# Redesigning a helical minibinder against a Peronospora jacalin-type lectin domain

The starting design was a 79-residue minibinder with two helices lying against its target, a jacalin-type lectin domain-containing protein from Peronospora. All structures and outcomes described here were computed, and none was tested in the laboratory.

Target sequence: MLRLFVAALALIAGRVAASKNHTKVGRLFGGNTGRPFSDMDFVLRGQTVTSIKIRYGERVDGVGLGITQSSGKYEEMYHGGNTGNEHVWSLSQHEIITAIECHWRVKDGEIRIFYIEFMTSDRSISGGIPTRNIGSETAPSGHRLGGLYGTSGAGLNSVGAIWTRLE

Starting binder: NDDDEEDRDELREFLADFVEEFIEFVDDLIEELREVLGSGGSRSDRREAIELIIQEVSNFLFQFDMQLFIVLKQIRRRQ

A model of the two together, with the target as the first chain:
């Protein structure tokens, strides 16, 4: 029944040419506690991601993407708390982030992110402790990671990608 | 005129992408339900699995809302 309903919706939507959307919102992984955050304002300005920061211990305490403006000024879009151990990776000039993987689980009645991994054109960058609840997403064709959205507080509770076009 | 046609095409593209994501989400949900029902786990494990499934539905709706907002904002043409 549900599959027939979805198939009918697809037929009604018709045929769609290749996506022309500049910005695509990825799947949200994790829970809904904490305060919402979004890098959308930075993504819409078209700035380039140049670093990844992950703070983690028993869980992912926080995650952030660093951007370098045309002026050379560095800004960090960090979300989460100040606990855990800090790890920072600088991306090379042509290195882009092409996928995200997140693991979560219930702890103390809340759903929290325990592991996050970014795949780049060159390597895999990760932090935290893997769990059984796994979600992943690859950038749509012609897109790369431009920012993150989700919820955070003392740690990272949910996270999703904001994908932006390569040009 | 051309702006109206471009707006309709953008909305159609959003709807088509949403339908594809919805199909994928439904397939994932069905597989998760199969695993929960077939695992034979403890009452606590089943309760946790159901909580996670409910959260996934909530997250899918939040993603949809964010994407729809962006599409509608672009159509309004603030610039």
């Amino acid at each position: 029944m549900l599959r027939l309903f979805v198939a009918a919706l697809a037929l009604i939507a018709g045929r769609v040419a290749a996506s022309k959307n500049h910005t695509k919102v990825g799947r949200l992984f994790g829970g809904n506690t904490g305060r919402p955050f979004s890098d959308m304002d930075f993504v819409l300005r078209g700035q380039t991601v140049t670093s990844i920061k992950i703070r983690y211990g028993e869980r992912v305490d926080g995650v952030g993407l660093g951007i370098t403006q045309s002026s050379g000024k560095y800004e960090e879009m960090y979300h989460g708390g100040n606990t855990g151990n800090e790890h920072v990776w600088s991306l090379s000039q042509h290195e882009i982030i092409t996928a995200i993987e997140c693991h979560w689980r219930v702890k103390d009645g809340e759903i929290r992110i325990f592991y996050i991994e970014f795949m780049t054109s060159d390597r895999s960058i990760s932090g935290g402790i893997p769990t059984r609840n796994i979600g992943s997403e690859t950038a749509p064709s012609g897109h790369r990671l431009g920012g993150l959205y989700g919820t955070s507080g003392a740690g990272l509770n949910s996270v999703g990608a904001i994908w932006t076009r390569l040009e | 005129n051309d702006d109206d046609e471009e707006d309709r095409d953008e909305l159609r593209e959003f709807l088509a992408d949403f339908v594809e994501e919805f199909i994928e989400f439904v397939d994932d949900l069905i597989e998760e339900l199969r695993e929960v029902l077939g695992s034979g786990g403890s009452r606590s494990d089943r309760r946790e699995a159901i909580e996670l499934i409910i959260q996934e539905v909530s997250n899918f709706l939040f993603q949809f809302d964010m994407q729809l907002f962006i599409v509608l904002k672009q159509i309004r043409r603030r610039q």

Helix 1 lay along the target's N-terminal segment, from Arg3 to Lys24. Helix 2 ran from the target's Val106 and Ile111, across Val25 to Asn32, to Met40, with binder residues Asn59, Gln63 and Gln67 hydrogen bonding to the target's backbone. Each step was made from, and compared with, the best design so far, called the template.

## The ends of the helices

The first step changed Asp2 to Glu, and the predicted outcome was a wash. The pose shifted, but neither acidic side chain, at the start of helix 1, made lasting contact with the target. The template was unchanged.

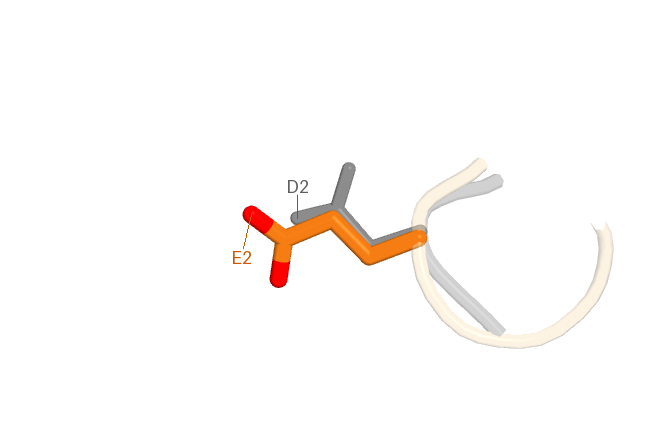
Asp2 to Glu, with the old binder overlaid on the new pose and no target residue near enough to draw; close-ups show old side chains in gray, new ones in orange and target residues in blue. Each close-up shows one of several predicted models, with close polar atoms joined by dashes; the text goes by what most predictions agree on, which may be fewer bonds.

Lys73 to Arg, late in helix 2, made for an essentially unchanged binder in the model. Lysine had no steady partner, and arginine only grazed the target's Leu44. The mutation was not kept.

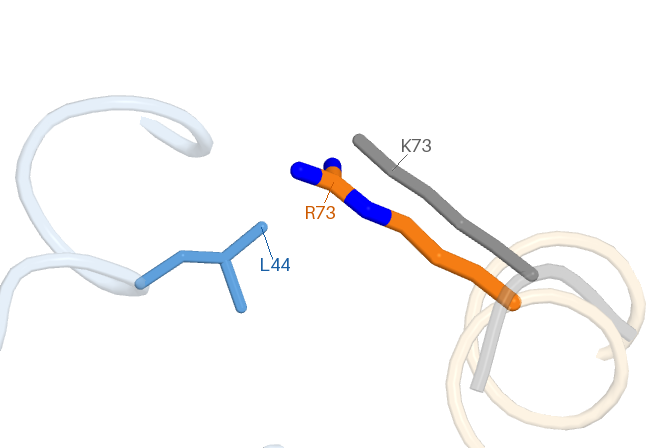
Lys73 to Arg, beside target Leu44.

## Helix 2 from Gly31 to Leu44 of the target

The form with Phe22 to Val, Gln55 to Ser and Gln63 to Thr was predicted to grip less tightly and was discarded. It could not be placed reliably on the target. Phe22, in helix 1, had been free of steady contacts, but Gln55 had rested on target Gly31, Asn32 and Ile111, and Gln63 had bonded to the backbone of target Val25. Threonine may have been too short to reach it, although the three effects could not be separated.

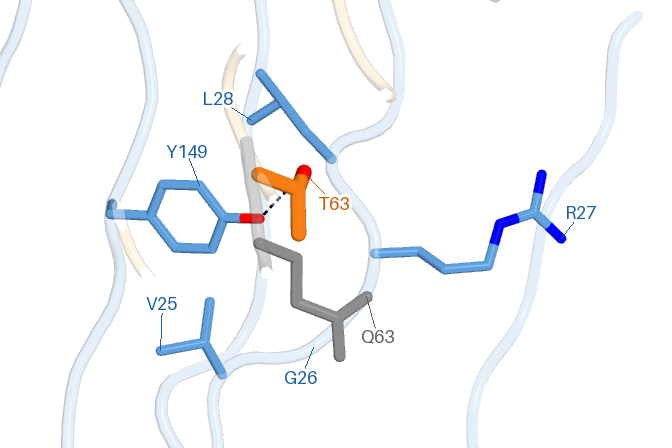
Gln63 to Thr, with target Val25 to Leu28 and Tyr149.

Combining Phe62 to Arg, Met66 to Leu and Lys73 to Arg gave a predicted gain and a new template. Arg62 kept phenylalanine's contact with target Leu28 but lost that with Tyr149. Leu66 retained target Val25 and Tyr149 and added Met40, a greasy setting well suited to leucine. Arg73 now formed a salt bridge with target Asp41 and leaned on Leu44. Because Arg73 alone had made no difference, the gain probably required at least one of the other mutations.

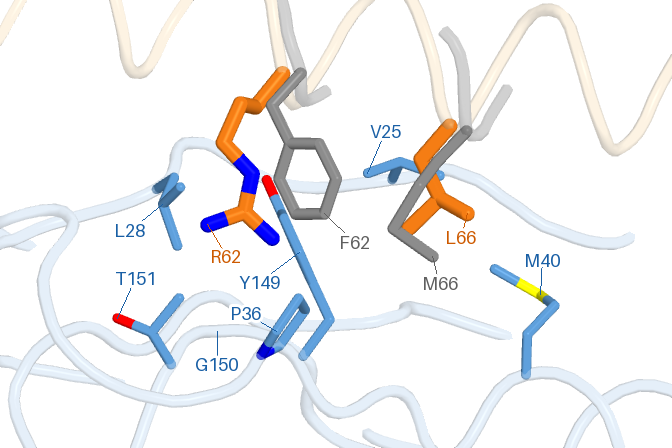
Phe62 to Arg and Met66 to Leu, with target residues including Val25, Leu28, Met40 and Tyr149.

Ile70 to Phe made for a better binder in the model and was carried forward. Isoleucine had touched only the target's Met40, whereas the ring also reached Thr23 and Leu44. Covering more nonpolar surface plausibly helped in this template.

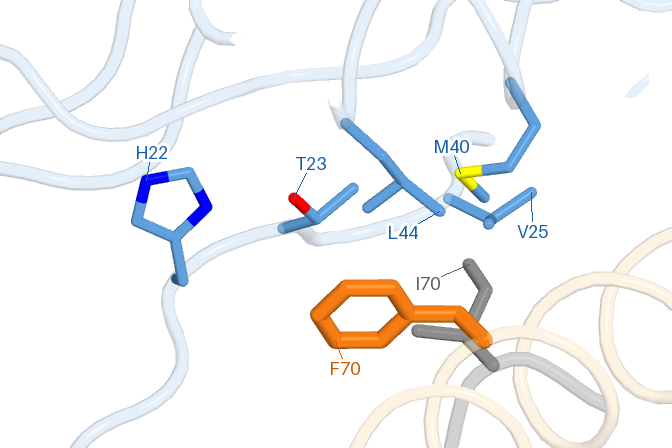
Ile70 to Phe, with target His22, Thr23, Val25, Met40 and Leu44.

With Leu15 to Ala and Arg73 to Trp, the predicted grip was far weaker, and the pair was dropped. No dependable pose emerged. Tryptophan could not replace arginine's salt bridge to target Asp41, while Leu15, which had no steady target contact, may have supported the binder's fold from helix 1. Either mutation could have been responsible.

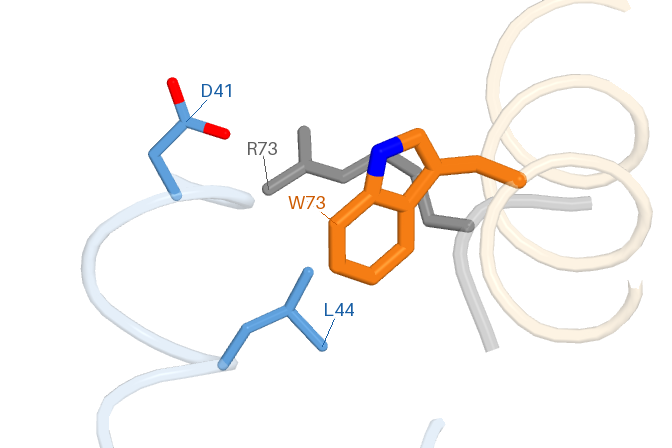
Arg73 to Trp, overlaid on the earlier pose, with target Asp41 and Leu44.

Arg62 to Leu with Gln63 to Trp brought a large predicted loss, leaving the template in place. Arg62 had lain against target Leu28, and Gln63 along Val25 to Arg27. The variant's placement was uncertain, but a bulky indole seemed a poor substitute for a slim amide bonded to backbone.

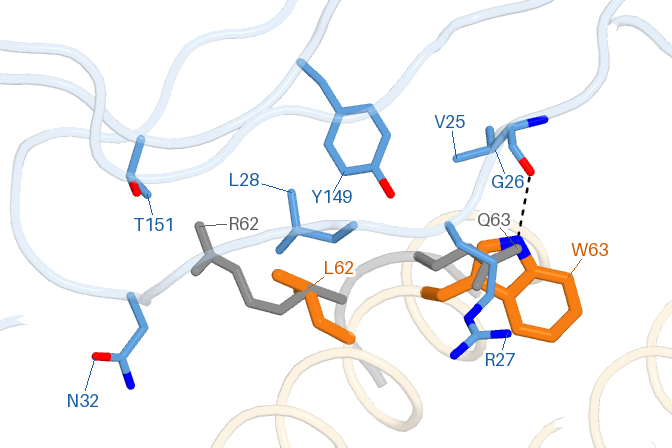
Arg62 to Leu and Gln63 to Trp, with target residues including Val25 to Leu28 and Tyr149.

Gln63 to Glu alone made for a far worse binder in the model and was rejected. Again the binder found no convincing pose. Glutamate has nearly the shape of glutamine, but it is charged and cannot donate a hydrogen bond. This suggested that the backbone at target Val25 needed the amide itself, consistent with the threonine and tryptophan variants.

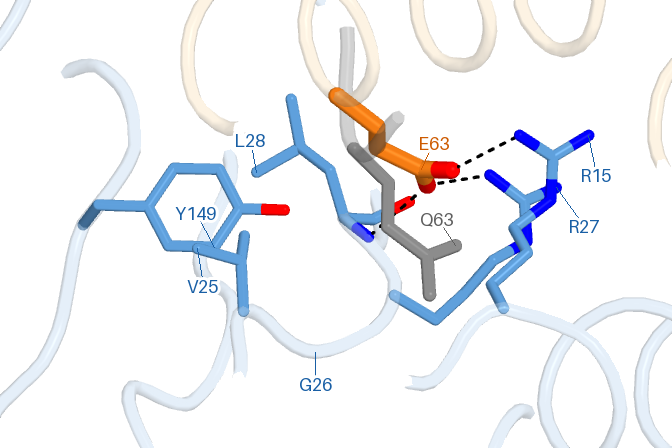
Gln63 to Glu, with target Arg15, Val25 to Leu28 and Tyr149.

## Helix 1 and the flanks of helix 2

The Asp27 to Glu form was predicted to grip about as tightly as the template and was not adopted. This helix 1 position exchanged a salt bridge with target Arg3 for packing against Leu2. Either the bridge contributed little or the new contact compensated.

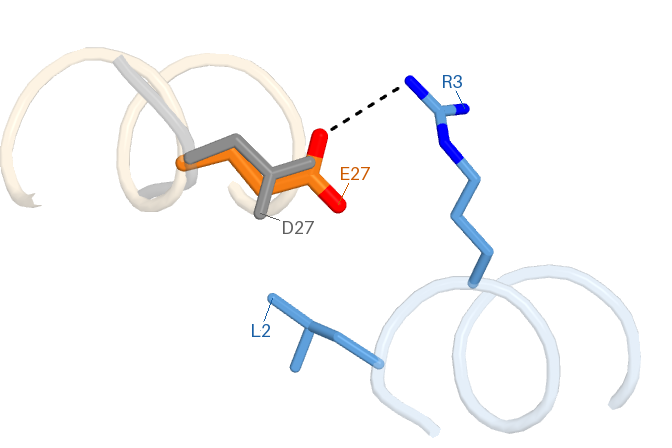
Asp27 to Glu, with target Leu2 and Arg3.

Glu13 to Arg with Phe70 to Met produced a predicted loss and was set aside. In helix 1, Glu13 had touched target Val16 and hydrogen bonded to Ser19, whereas arginine found no steady partner. Met70 kept target Thr23 and Met40 but not Leu44. As the pose shifted, binder Gln63 gained a backbone bond to target Gly26, and binder Gln67 lost one to Thr23. Neither mutation could be blamed individually.

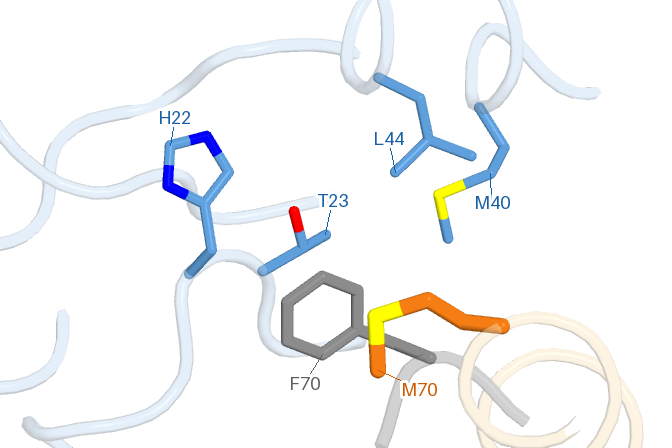
Phe70 to Met, with target His22, Thr23, Met40 and Leu44.

Glu51 to Met with Phe70 to Ala made for a better predicted binder, which became the template. Glu51, in helix 2, had been unengaged, but methionine settled on the hydrophobic target residues Val106 and Ile111. Ala70 touched only target Met40. In the shifted pose, binder Arg62 reached target Tyr149 and bonded to the backbone of Phe37, and binder Leu66 met Ile162, while binder Glu21 lost its salt bridge to Lys24. The ring at position 70 was therefore dispensable here, perhaps because the new packing and altered seating outweighed its removal.

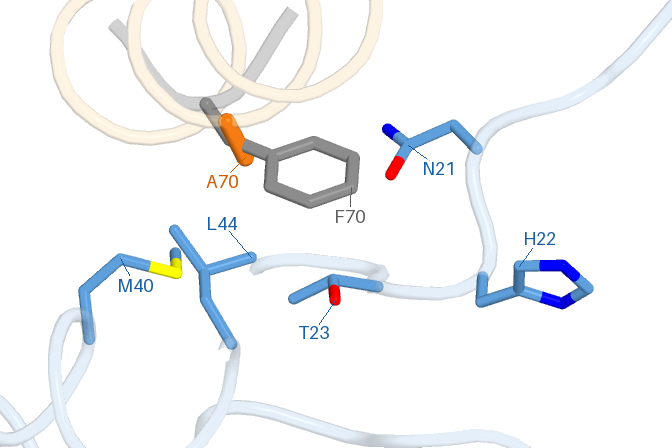
Phe70 to Ala, with target Asn21 to Thr23, Met40 and Leu44.

## The polar center and the periphery

The form carrying Asn59 to Phe, Arg62 to Asn and Gln63 to Ile was predicted to grip far less tightly and was abandoned. It had no trustworthy pose. The original side chains had all bonded to target backbone: Asn59 at Leu28 and Gly30, Arg62 at Phe37 and Gly150, and Gln63 at Val25. Phenylalanine and isoleucine side chains cannot make such bonds, and asparagine has less reach than arginine, so the polar anchoring had probably been lost.

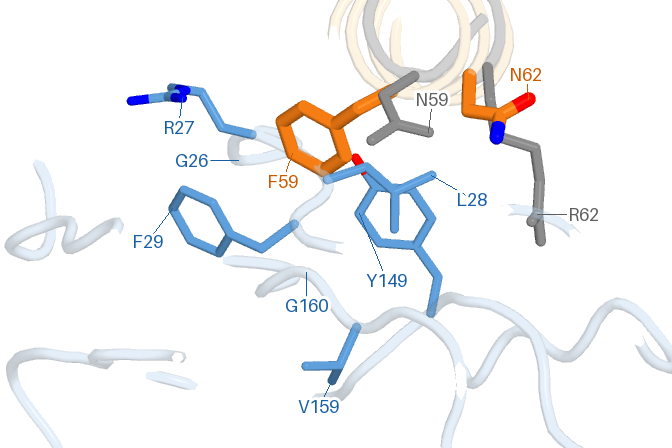
Asn59 to Phe and Arg62 to Asn, overlaid on the earlier pose, with target residues including Gly26 to Phe29 and Tyr149.

Ser58 to Thr with Arg73 to Ile was a predicted wash, and the template stood. Both residues at position 58 merely brushed target Asn32. Ile73 kept the contact with target Leu44 but gave up the Asp41 salt bridge, which thus appeared inessential. Binder Gln74 traded a backbone bond at target Lys20 for a bond to Thr23.

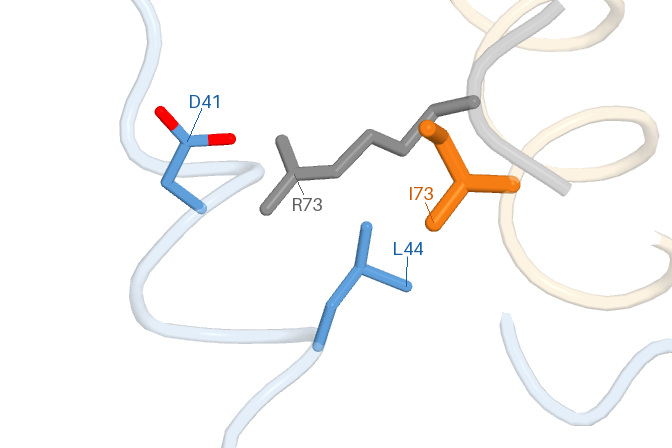
Arg73 to Ile, with target Asp41 and Leu44.

Gly41 to Leu with Gln55 to Ala made for a better binder in the model, and both were retained. Position 41, in the loop between the helices, had no steady target contact before or after. Ala55 still sat on target Gly31 and Asn32 but no longer reached Ile111. The pose shifted, and binder Arg62 left target Tyr149. These contacts did not explain the gain, although a small, helix-favoring alanine or a stiffer loop might have contributed.

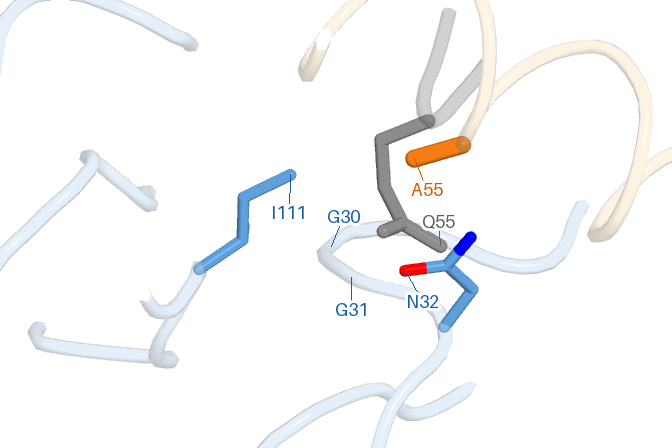
Gln55 to Ala, with target Gly30 to Asn32 and Ile111.

The Glu24 to Ala form was expected to grip about as tightly as the template and was not kept. Neither side chain at this helix 1 position engaged the target steadily.

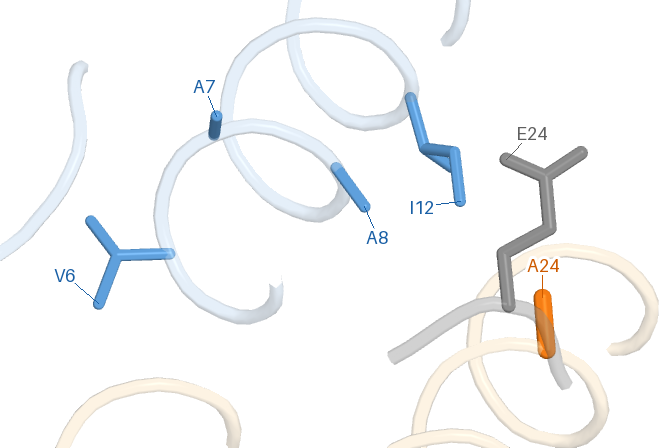
Glu24 to Ala, with target Val6, Ala7, Ala8 and Ile12.

## The interface as a whole

The best design carried Leu41, Met51, Ala55, Arg62, Leu66, Ala70 and Arg73. It was predicted to bind far better than the start, with a confidently modelled interface.

Final binder: NDDDEEDRDELREFLADFVEEFIEFVDDLIEELREVLGSGLSRSDRREAIMLIIAEVSNFLRQFDLQLFAVLRQIRRRQ

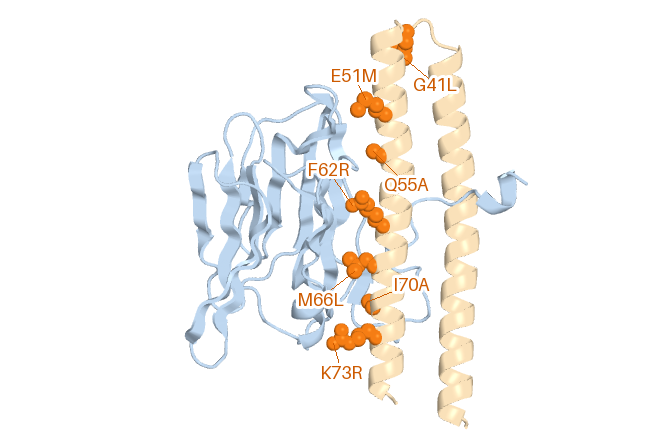
The final complex, with the target in pale blue, the binder in pale orange and side chains that differ from the start as orange spheres.

The predictions favored a helix with a polar center and hydrophobic flanks. At the center, the binder's Asn59, Gln63 and Gln67 offered amides to the target backbone between Thr23 and Gly30. The evidence was strongest for Gln63, where even glutamate was costly. Arg62 lay on target Leu28, although it was never varied alone.

On one flank, binder Met51 and Leu52 covered target Val106, and a small residue at 55 fitted against Gly31 and Asn32. On the other, binder Leu66 met target Val25, Met40, Tyr149 and Ile162. Position 70 accommodated phenylalanine or alanine depending on context, and position 73 accepted arginine or isoleucine beside target Leu44. Helix 1 added nonpolar contacts through Phe14, Phe22 and Ile23, while the mutations tried at its positions 2, 24 and 27 made little difference.

The models argued most clearly against replacing the central amides with acidic or hydrophobic side chains. Removing Leu15 or Glu13, or placing tryptophan at 73, also warranted caution, although each was seen only alongside another mutation.